# Side-chain substitutions in a minibinder against a WXG100 protein

The target is a WXG100 family type VII secretion target from Actinoallomurus.

Target sequence: MANVPAIDSIDANLPLISDAADYIRGVHNALVTEHDNLQQFLLKLKADWNSNASISYDDAQRNWDQAADQVYEVLRNLYVALGHVHNNYLMTDGALAKQWNG

Starting binder sequence: SKERTRRVKAAIIESTKELLEAQMRAAEDLRARLGGKDPKKERKYDRRLERTRRYVRKAVRALDFILSL

Predicted structure:
């Protein structure tokens, strides 16, 4: 299981697109992991819960899960796109800029 | 056009920040509905939720950095 405390020290000194992609990937992975951990811990909390727990509780959990899945997909797409920009930048500056901007 | 592409890029980054905040608000709403049932387990949950909050802030900062490039 990857531990991500090293991401804690990104202090706005990421000058390179490759470093930005790696940082977003690390944060994405950390958020996915924490969401998984919270869901599993929630199952333990619900095992002690009154069986008449409100339907609105289950709705709130579904809303959270859906919102989280949405943003994880977007973050993943973003760090993948940044990876492509970095690779194309190494070929030519003009082609890299056009590819990402277009 | 190049200018339209720049506006779309900035809009995507701003939209992603809004999704991060909305996801965090949804997690906070769920937490509010848990209160009072098992305080010891809820404090443990809260420590992990704060870790999540910290990573959301890091993601927002990284997105702002990318927008400045």
């Amino acid at each position: 299981m990857a531990n991500v405390p090293a991401i804690d020290s990104i202090d706005a000194n990421l000058p390179l697109i490759s470093d930005a992609a790696d940082y977003i990937r690390g944060v994405h992975n950390a958020l996915v992991t924490e969401h998984d951990n919270l869901q599993q811990f929630l199952l333990k909390l619900k095992a002690d819960w009154n069986s008449n727990a409100s339907i609105s509780y289950d709705d709130a959990q579904r809303n959270w899960d859906q919102a989280a899945d949405q943003v994880y997909e977007v973050l993943r797409n973003l760090y993948v796109a940044l990876g492509h920009v970095h690779n194309n930048y190494l070929m030519t500056d003009g082609a890299l800029a056009k590819q990402w901007n277009g | 056009s190049k200018e339209r592409t720049r506006r779309v890029k900035a809009a995507i980054i701003e939209s992603t920040k809004e999704l991060l905040e909305a996801q965090m608000r949804a997690a906070e709403d769920l937490r509010a509905r848990l209160g009072g049932k098992d305080p010891k387990k809820e404090r443990k949950y809260d420590r992990r939720l704060e870790r999540t909050r910290r990573y959301v802030r890091k993601a927002v900062r990284a997105l702002d950095f990318i927008l400045s490039l």

All structures and binding changes described here are computational predictions, not experimental observations.

## The contact faces of the two binder helices

The first candidate puts leucine in place of Lys9, phenylalanine in place of Ala26 and threonine in place of Leu34 in the binder. It scores far below the starting design, which remains the baseline. Leu9 gains a contact with target Leu78, but Phe26 leaves target Trp64 for Leu42, Tyr57 and Gln61. Position 34 exchanges target Leu42, Trp49 and Tyr57 for Leu45 and Asp48. The whole binder shifts, suggesting that these helix 1 substitutions together disturb the fit around target Trp64.

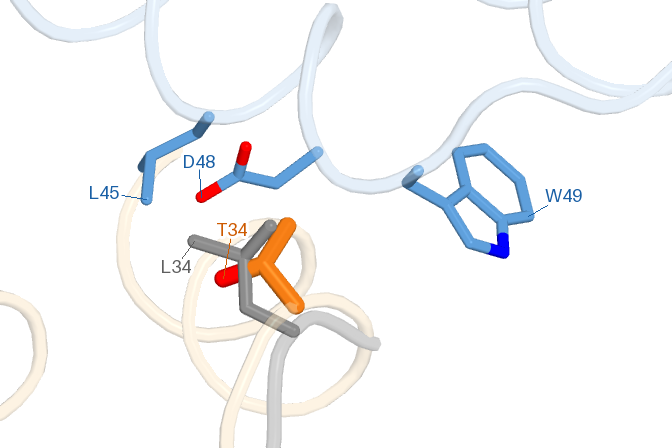
Threonine (orange) in place of binder Leu34 (gray), with the old binder overlaid on the new pose and target Leu45, Asp48 and Trp49 in blue. Dashes in these pictures mark polar contacts in a single prediction; the text counts only contacts that most of the models share.

Alanine in place of Gln23, with tyrosine in place of both Leu49 and Phe65, is strongly disfavored by the calculation. In the baseline, binder Gln23 lies against target Trp64, Ala67, Ala68 and Val71, whereas binder Leu49 only grazes target Leu38 and binder Phe65 has no stable partner. The candidate cannot be placed reliably on the target, so its contacts are unknown. Shortening the well-surrounded side chain at position 23 is one possible cause.

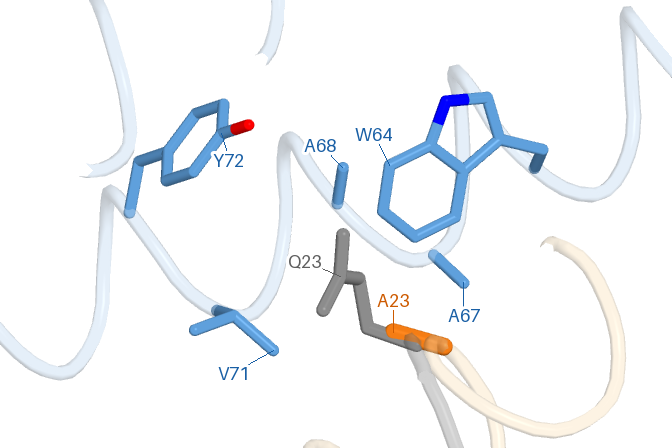
Alanine in place of binder Gln23, with target Trp64, Ala67, Ala68 and Val71.

Phenylalanine in place of binder Tyr55, made alone, is far inferior by the score. The tyrosine rests on target Ala30, Leu31 and Glu34, and removing its hydroxyl leaves no dependable binding arrangement in the model. The contacts do not explain so large an effect, since the hydroxyl has no identified hydrogen bond to the target.

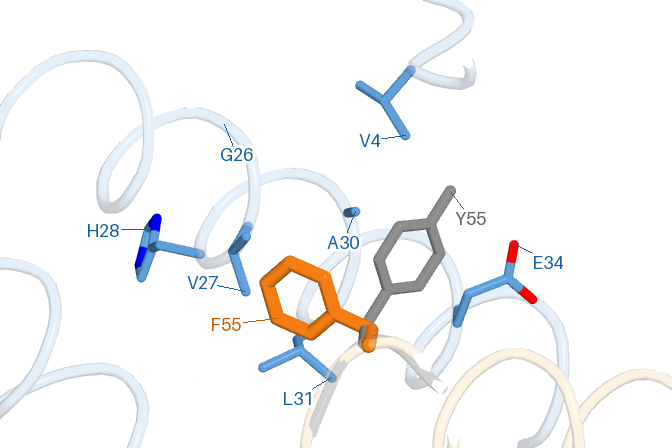
Phenylalanine in place of binder Tyr55, overlaid on the earlier design's pose beside target Ala30, Leu31 and Glu34.

With alanine in place of Arg33 and phenylalanine in place of Tyr45, the binder scores above the baseline. Ala33 gives up a hydrogen bond to target Ser56 and contact with Ala60 but still meets Tyr57. Binder Phe45 keeps target Leu38, Phe41 and Leu42 while losing Leu45. An unfavorable approach between binder Asp38 and target Asp48 also disappears. A nonpolar ring may suit the hydrophobic patch better, although neither substitution is tested alone. Both enter the baseline.

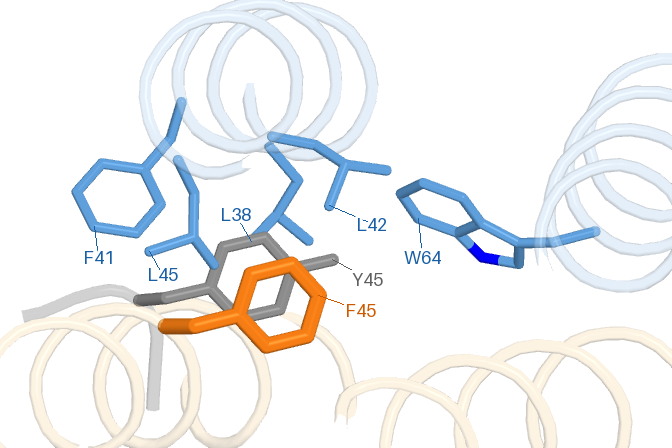
Phenylalanine in place of binder Tyr45, with target Leu38, Phe41, Leu42 and Leu45.

Isoleucine in place of binder Thr52 is favored by the calculation and carried forward. Threonine only brushes target Leu31, Glu34 and Leu38, whereas isoleucine sits against Glu34 and reaches Trp64. Both side chains are beta-branched, but the larger, nonpolar one probably fills the space between the proteins more completely. Binder Leu69 also picks up target Leu16.

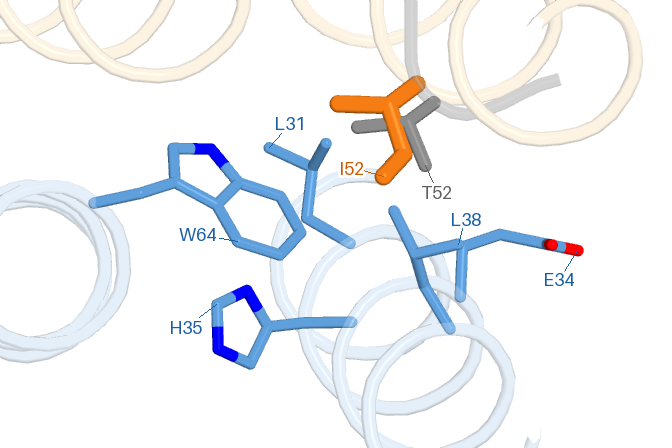
Isoleucine in place of binder Thr52, with target Leu31, Glu34, Leu38 and Trp64.

The next candidate has asparagine in place of Leu20 and methionine in place of both Ala33 and Phe65, and it scores far below the baseline. Met33 adds target Ser56 and Ala60 to its contact with Tyr57. However, Asn20 scarcely reaches target Val71, which leucine covers, and Met65 loses the contacts that Phe65 now makes with target Leu16 and Ala20. These hydrophobic losses plausibly outweigh any gain at position 33.

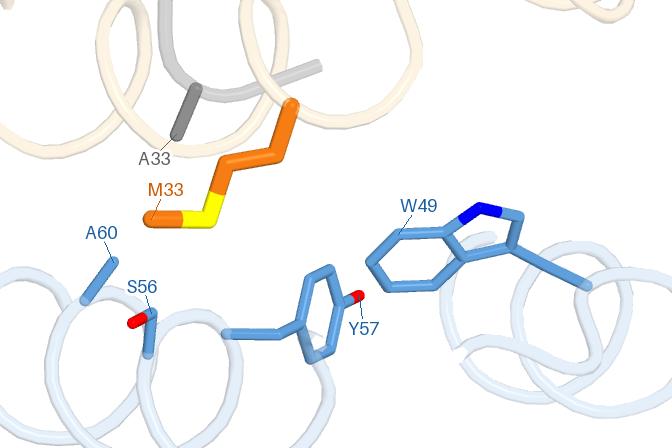
Methionine in place of binder Ala33, with target Ser56, Tyr57 and Ala60.

## The charged residues and C-terminal end of helix 2

Histidine in place of Arg51, together with glutamine in place of Lys58, is strongly disfavored. Binder position 58 touches target Tyr23 with either side chain. His51 likewise stays against target Glu34, but the salt bridge made by arginine is gone. Histidine is shorter and mostly uncharged at neutral pH, making the lost charge pair the likelier explanation.

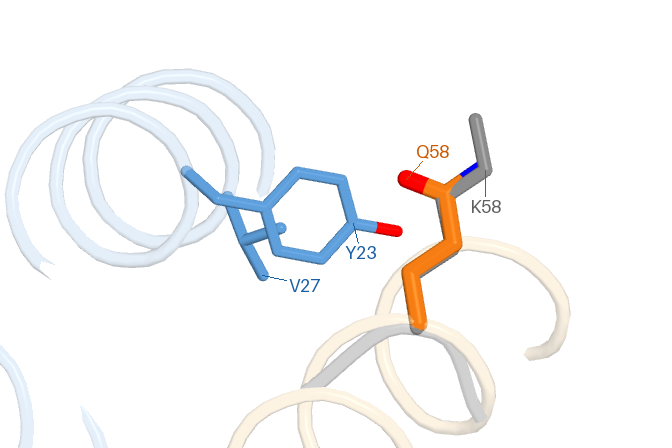
Glutamine in place of binder Lys58, with target Tyr23 and Val27.

A binder with isoleucine in place of Gln23 and methionine in place of Arg51 is far inferior by the score. Ile23 retains target Ala68 and Val71, the partners of glutamine in this baseline, and adds Trp64. Met51 touches target Glu34 but cannot pair with its charge. The missing salt bridge is shared with the preceding candidate, which strengthens that explanation without excluding a cost from Ile23.

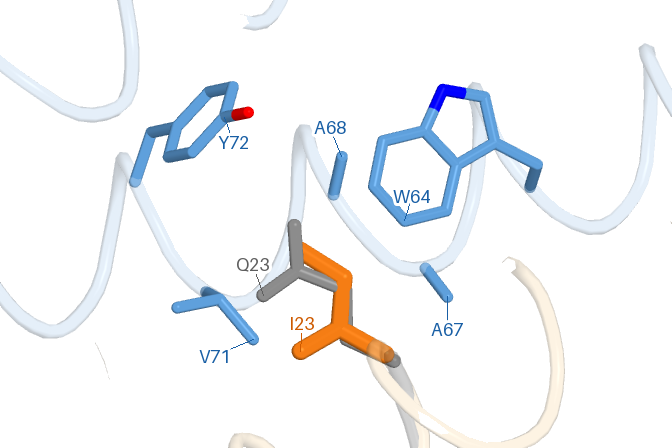
Isoleucine in place of binder Gln23, with target Trp64, Ala68 and Val71.

Tyrosine in place of Arg48, combined with phenylalanine in place of Ile66, scores below the baseline. Binder Arg48 contacts target Leu38, and tyrosine extends this to Asn37 and Phe41. Binder Phe66 keeps target Leu82 but trades Ala20 for Leu78. The wider contact brings no net benefit, perhaps because a positive charge is lost or because one of the rings fits awkwardly.

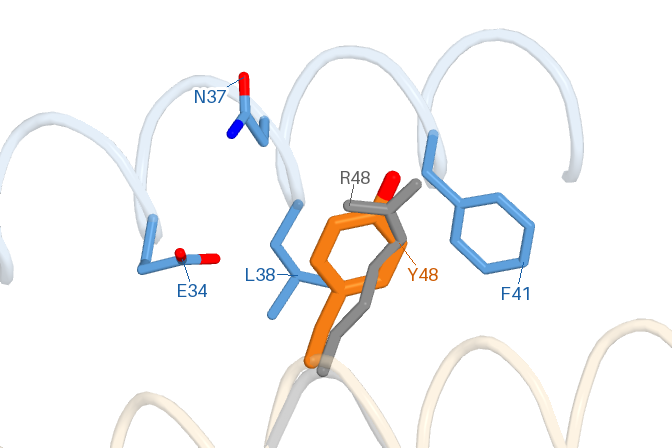
Tyrosine in place of binder Arg48, with target Glu34, Asn37, Leu38 and Phe41.

At the binder's C terminus, lysine in place of Ile66 and histidine in place of Leu69 are jointly disfavored by the calculation. Lys66 holds on to target Ala20 but loses Leu82, and His69 lacks the leucine's contact with target Leu16. Nearby binder Phe65 also parts from target Leu16 and Ala20. Polar side chains appear to loosen this end of the helix from a nonpolar surface.

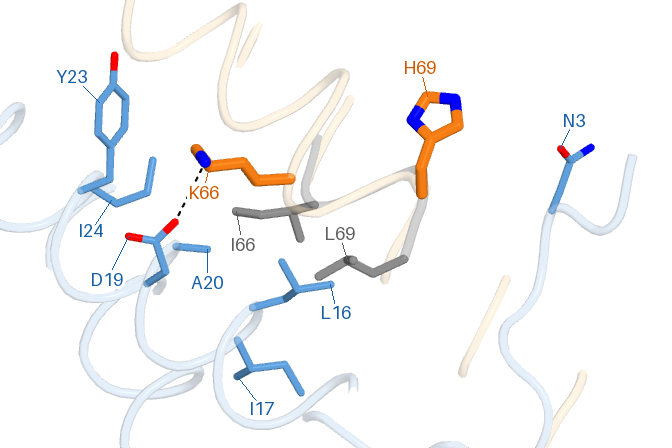
Lysine in place of binder Ile66 and histidine in place of Leu69, with target Leu16, Ala20 and Ile24.

Aspartate in place of binder Arg48 is inferior by the score. Both residues touch target Leu38, so the direct contacts do not account for the difference. Charge may, since Arg48 forms a salt bridge with target Glu34 in the starting design and an aspartate could be repelled by that nearby acid. A preference for positive charge would also fit the result with tyrosine here.

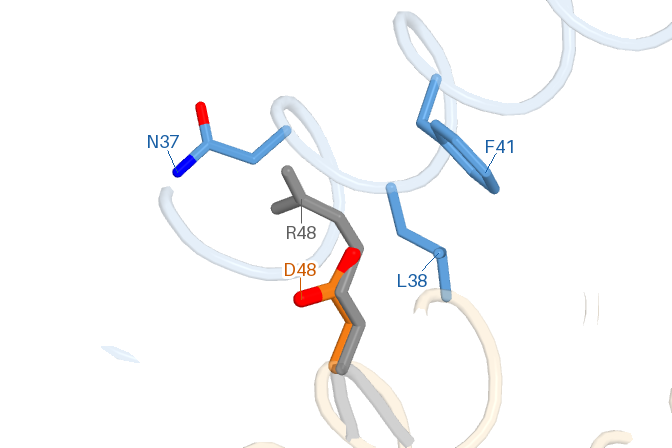
Aspartate in place of binder Arg48, with target Asn37, Leu38 and Phe41.

## The surface around target Trp64 and its flanks

Glycine in place of Ser15, tyrosine in place of Gln23 and leucine in place of Lys37 make a candidate that is superior by the score. Where glutamine meets only target Ala68 and Val71, binder Tyr23 also lies against target His35, Trp64 and Ala67 and forms a hydrogen bond to His35. In the binder's loop, Leu37 reaches target Leu45, whereas lysine has no lasting contact. Position 15 has no stable partner before or after. The tyrosine and leucine are the likely contributors, though their effects cannot be separated, and all three substitutions join the baseline.

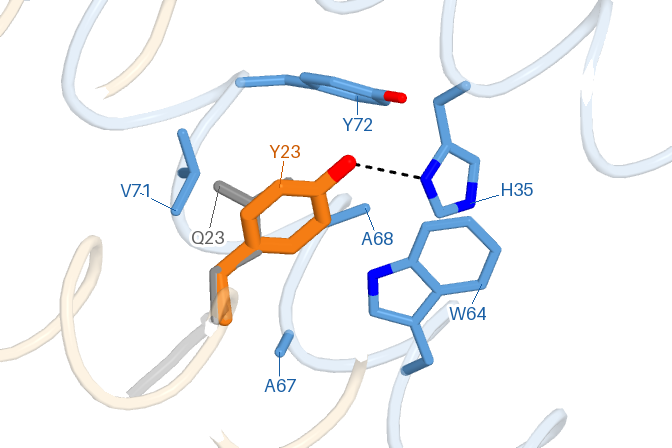
Tyrosine in place of binder Gln23, with target His35, Trp64, Ala67, Ala68 and Val71.

With glycine in place of Ala27 and glutamine in place of Lys41, the binder scores about level with the baseline. Gly27 nearly loses contact with target Trp64, while Gln41 keeps target Leu45 and adds Phe41. Target Trp64 also gains a backbone hydrogen bond with binder Tyr23 and a contact with binder Leu49. The gains and the loss may cancel, and neither substitution is retained.

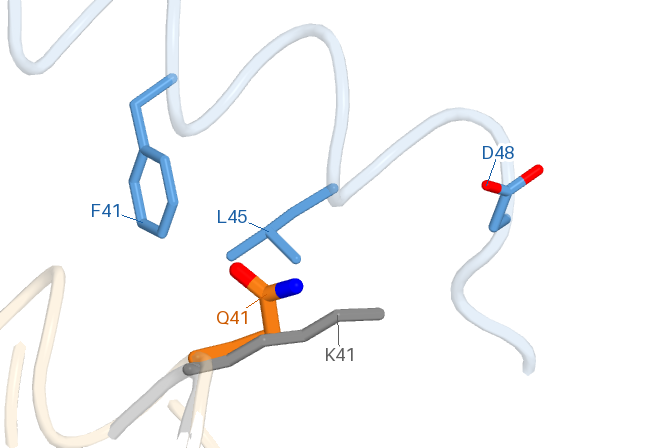
Glutamine in place of binder Lys41, with target Phe41, Leu45 and Asp48.

Methionine in place of binder Lys58 is neither favored nor disfavored, and the baseline stands. It preserves the contact with target Tyr23 and adds Val27. The positive charge here thus seems dispensable, which supports attributing the earlier result with His51 and Gln58 mainly to position 51.

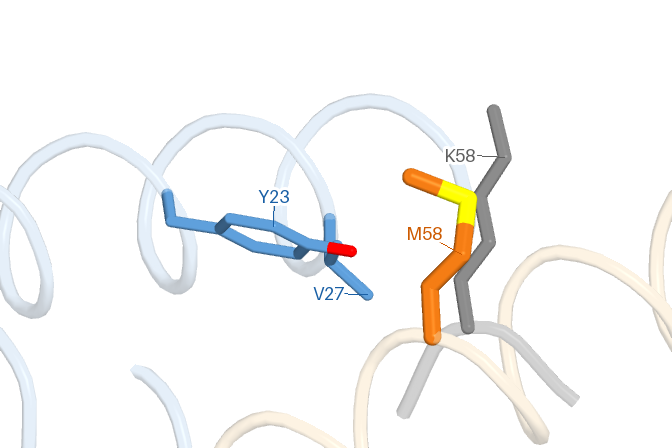
Methionine in place of binder Lys58, with target Tyr23 and Val27.

The combination of valine in place of Leu20, isoleucine in place of Ala27 and tyrosine in place of Asp29 scores below the baseline. Val20 still meets target Val71, Ile27 adds target Leu38 to Trp64, and Tyr29 firms up a marginal contact with target Ala60. Elsewhere, binder Tyr23 loses both its hydrogen bond and its packing with target His35, and binder Ile52 loses target Trp64. The bulkier Ile27 may be crowding these neighbors away from their partners.

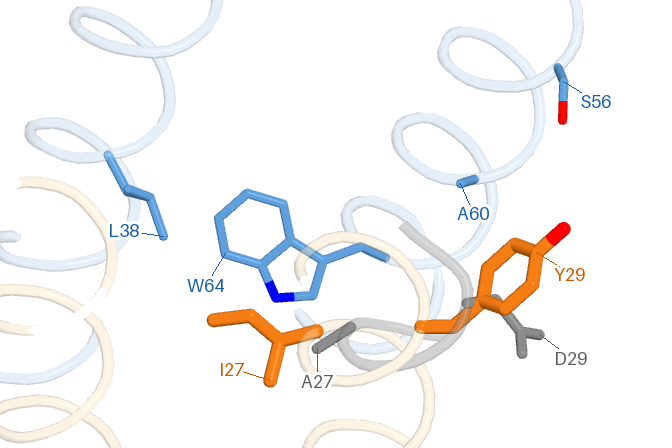
Isoleucine in place of binder Ala27 and tyrosine in place of Asp29, with target Leu38, Ala60 and Trp64.

Aspartate in place of Lys44 and phenylalanine in place of Tyr55 leave the score essentially unchanged and are not adopted. Binder position 44 stays on target Phe41, and position 55 keeps target Ala30, Leu31 and Glu34. Binder Arg48 gains target Phe41. Phe55 is strongly disfavored in the starting design, so its effect evidently depends on context. The intervening substitutions may hold the binder in place more securely, or Asp44 may compensate.

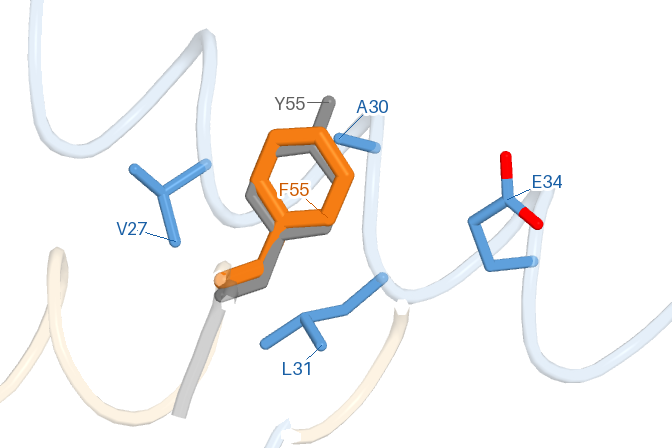
Phenylalanine in place of binder Tyr55, with target Val27, Ala30, Leu31 and Glu34.

## The interface as a whole

The best design is the last baseline, which carries Gly15, Tyr23, Ala33, Leu37, Phe45 and Ile52. It scores far above the starting design, and its interface is predicted with confidence.

Final binder sequence: SKERTRRVKAAIIEGTKELLEAYMRAAEDLRAALGGLDPKKERKFDRRLERIRRYVRKAVRALDFILSL

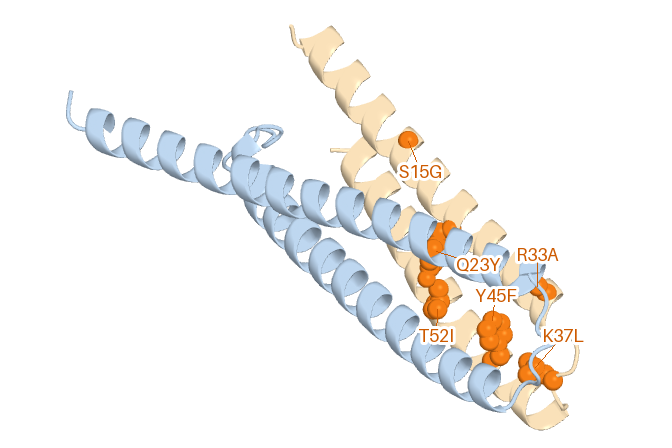
The final complex, with the target in pale blue, the binder in pale orange and side chains that differ from the start as orange spheres.

The predictions favor a largely hydrophobic face spanning both binder helices. At its center, binder Ala26, Ala27, Leu30 and Ile52 surround target Trp64, and isoleucine at 52 is the only gain isolated by a single substitution. Binder position 23 appears best served by tyrosine, whose ring joins this cluster and whose hydroxyl can reach target His35. Toward the loop, nonpolar side chains at binder positions 34, 37 and 45 cover the target surface around Phe41, Leu42, Leu45 and Trp49, with alanine sufficient at binder position 33. At the other end, the favored design keeps binder Leu20 on target Val71, and binder Phe65 and Ile66 on target Ala20, Ile24, Leu78 and Leu82.

Near target Glu34, the predictions favor arginine at binder positions 51 and 48, with tyrosine the safer ring at 55. Charge seems to matter less at binder positions 41, 44 and 58. The changes to avoid, mostly inferred from combined substitutions, are removing the Arg51 salt bridge, placing an acid at 48, introducing polar residues at 20, 34, 66 or 69, and adding bulk at 26 or 27. Extra contacts alone do not ensure better predicted binding, particularly when they displace existing ones.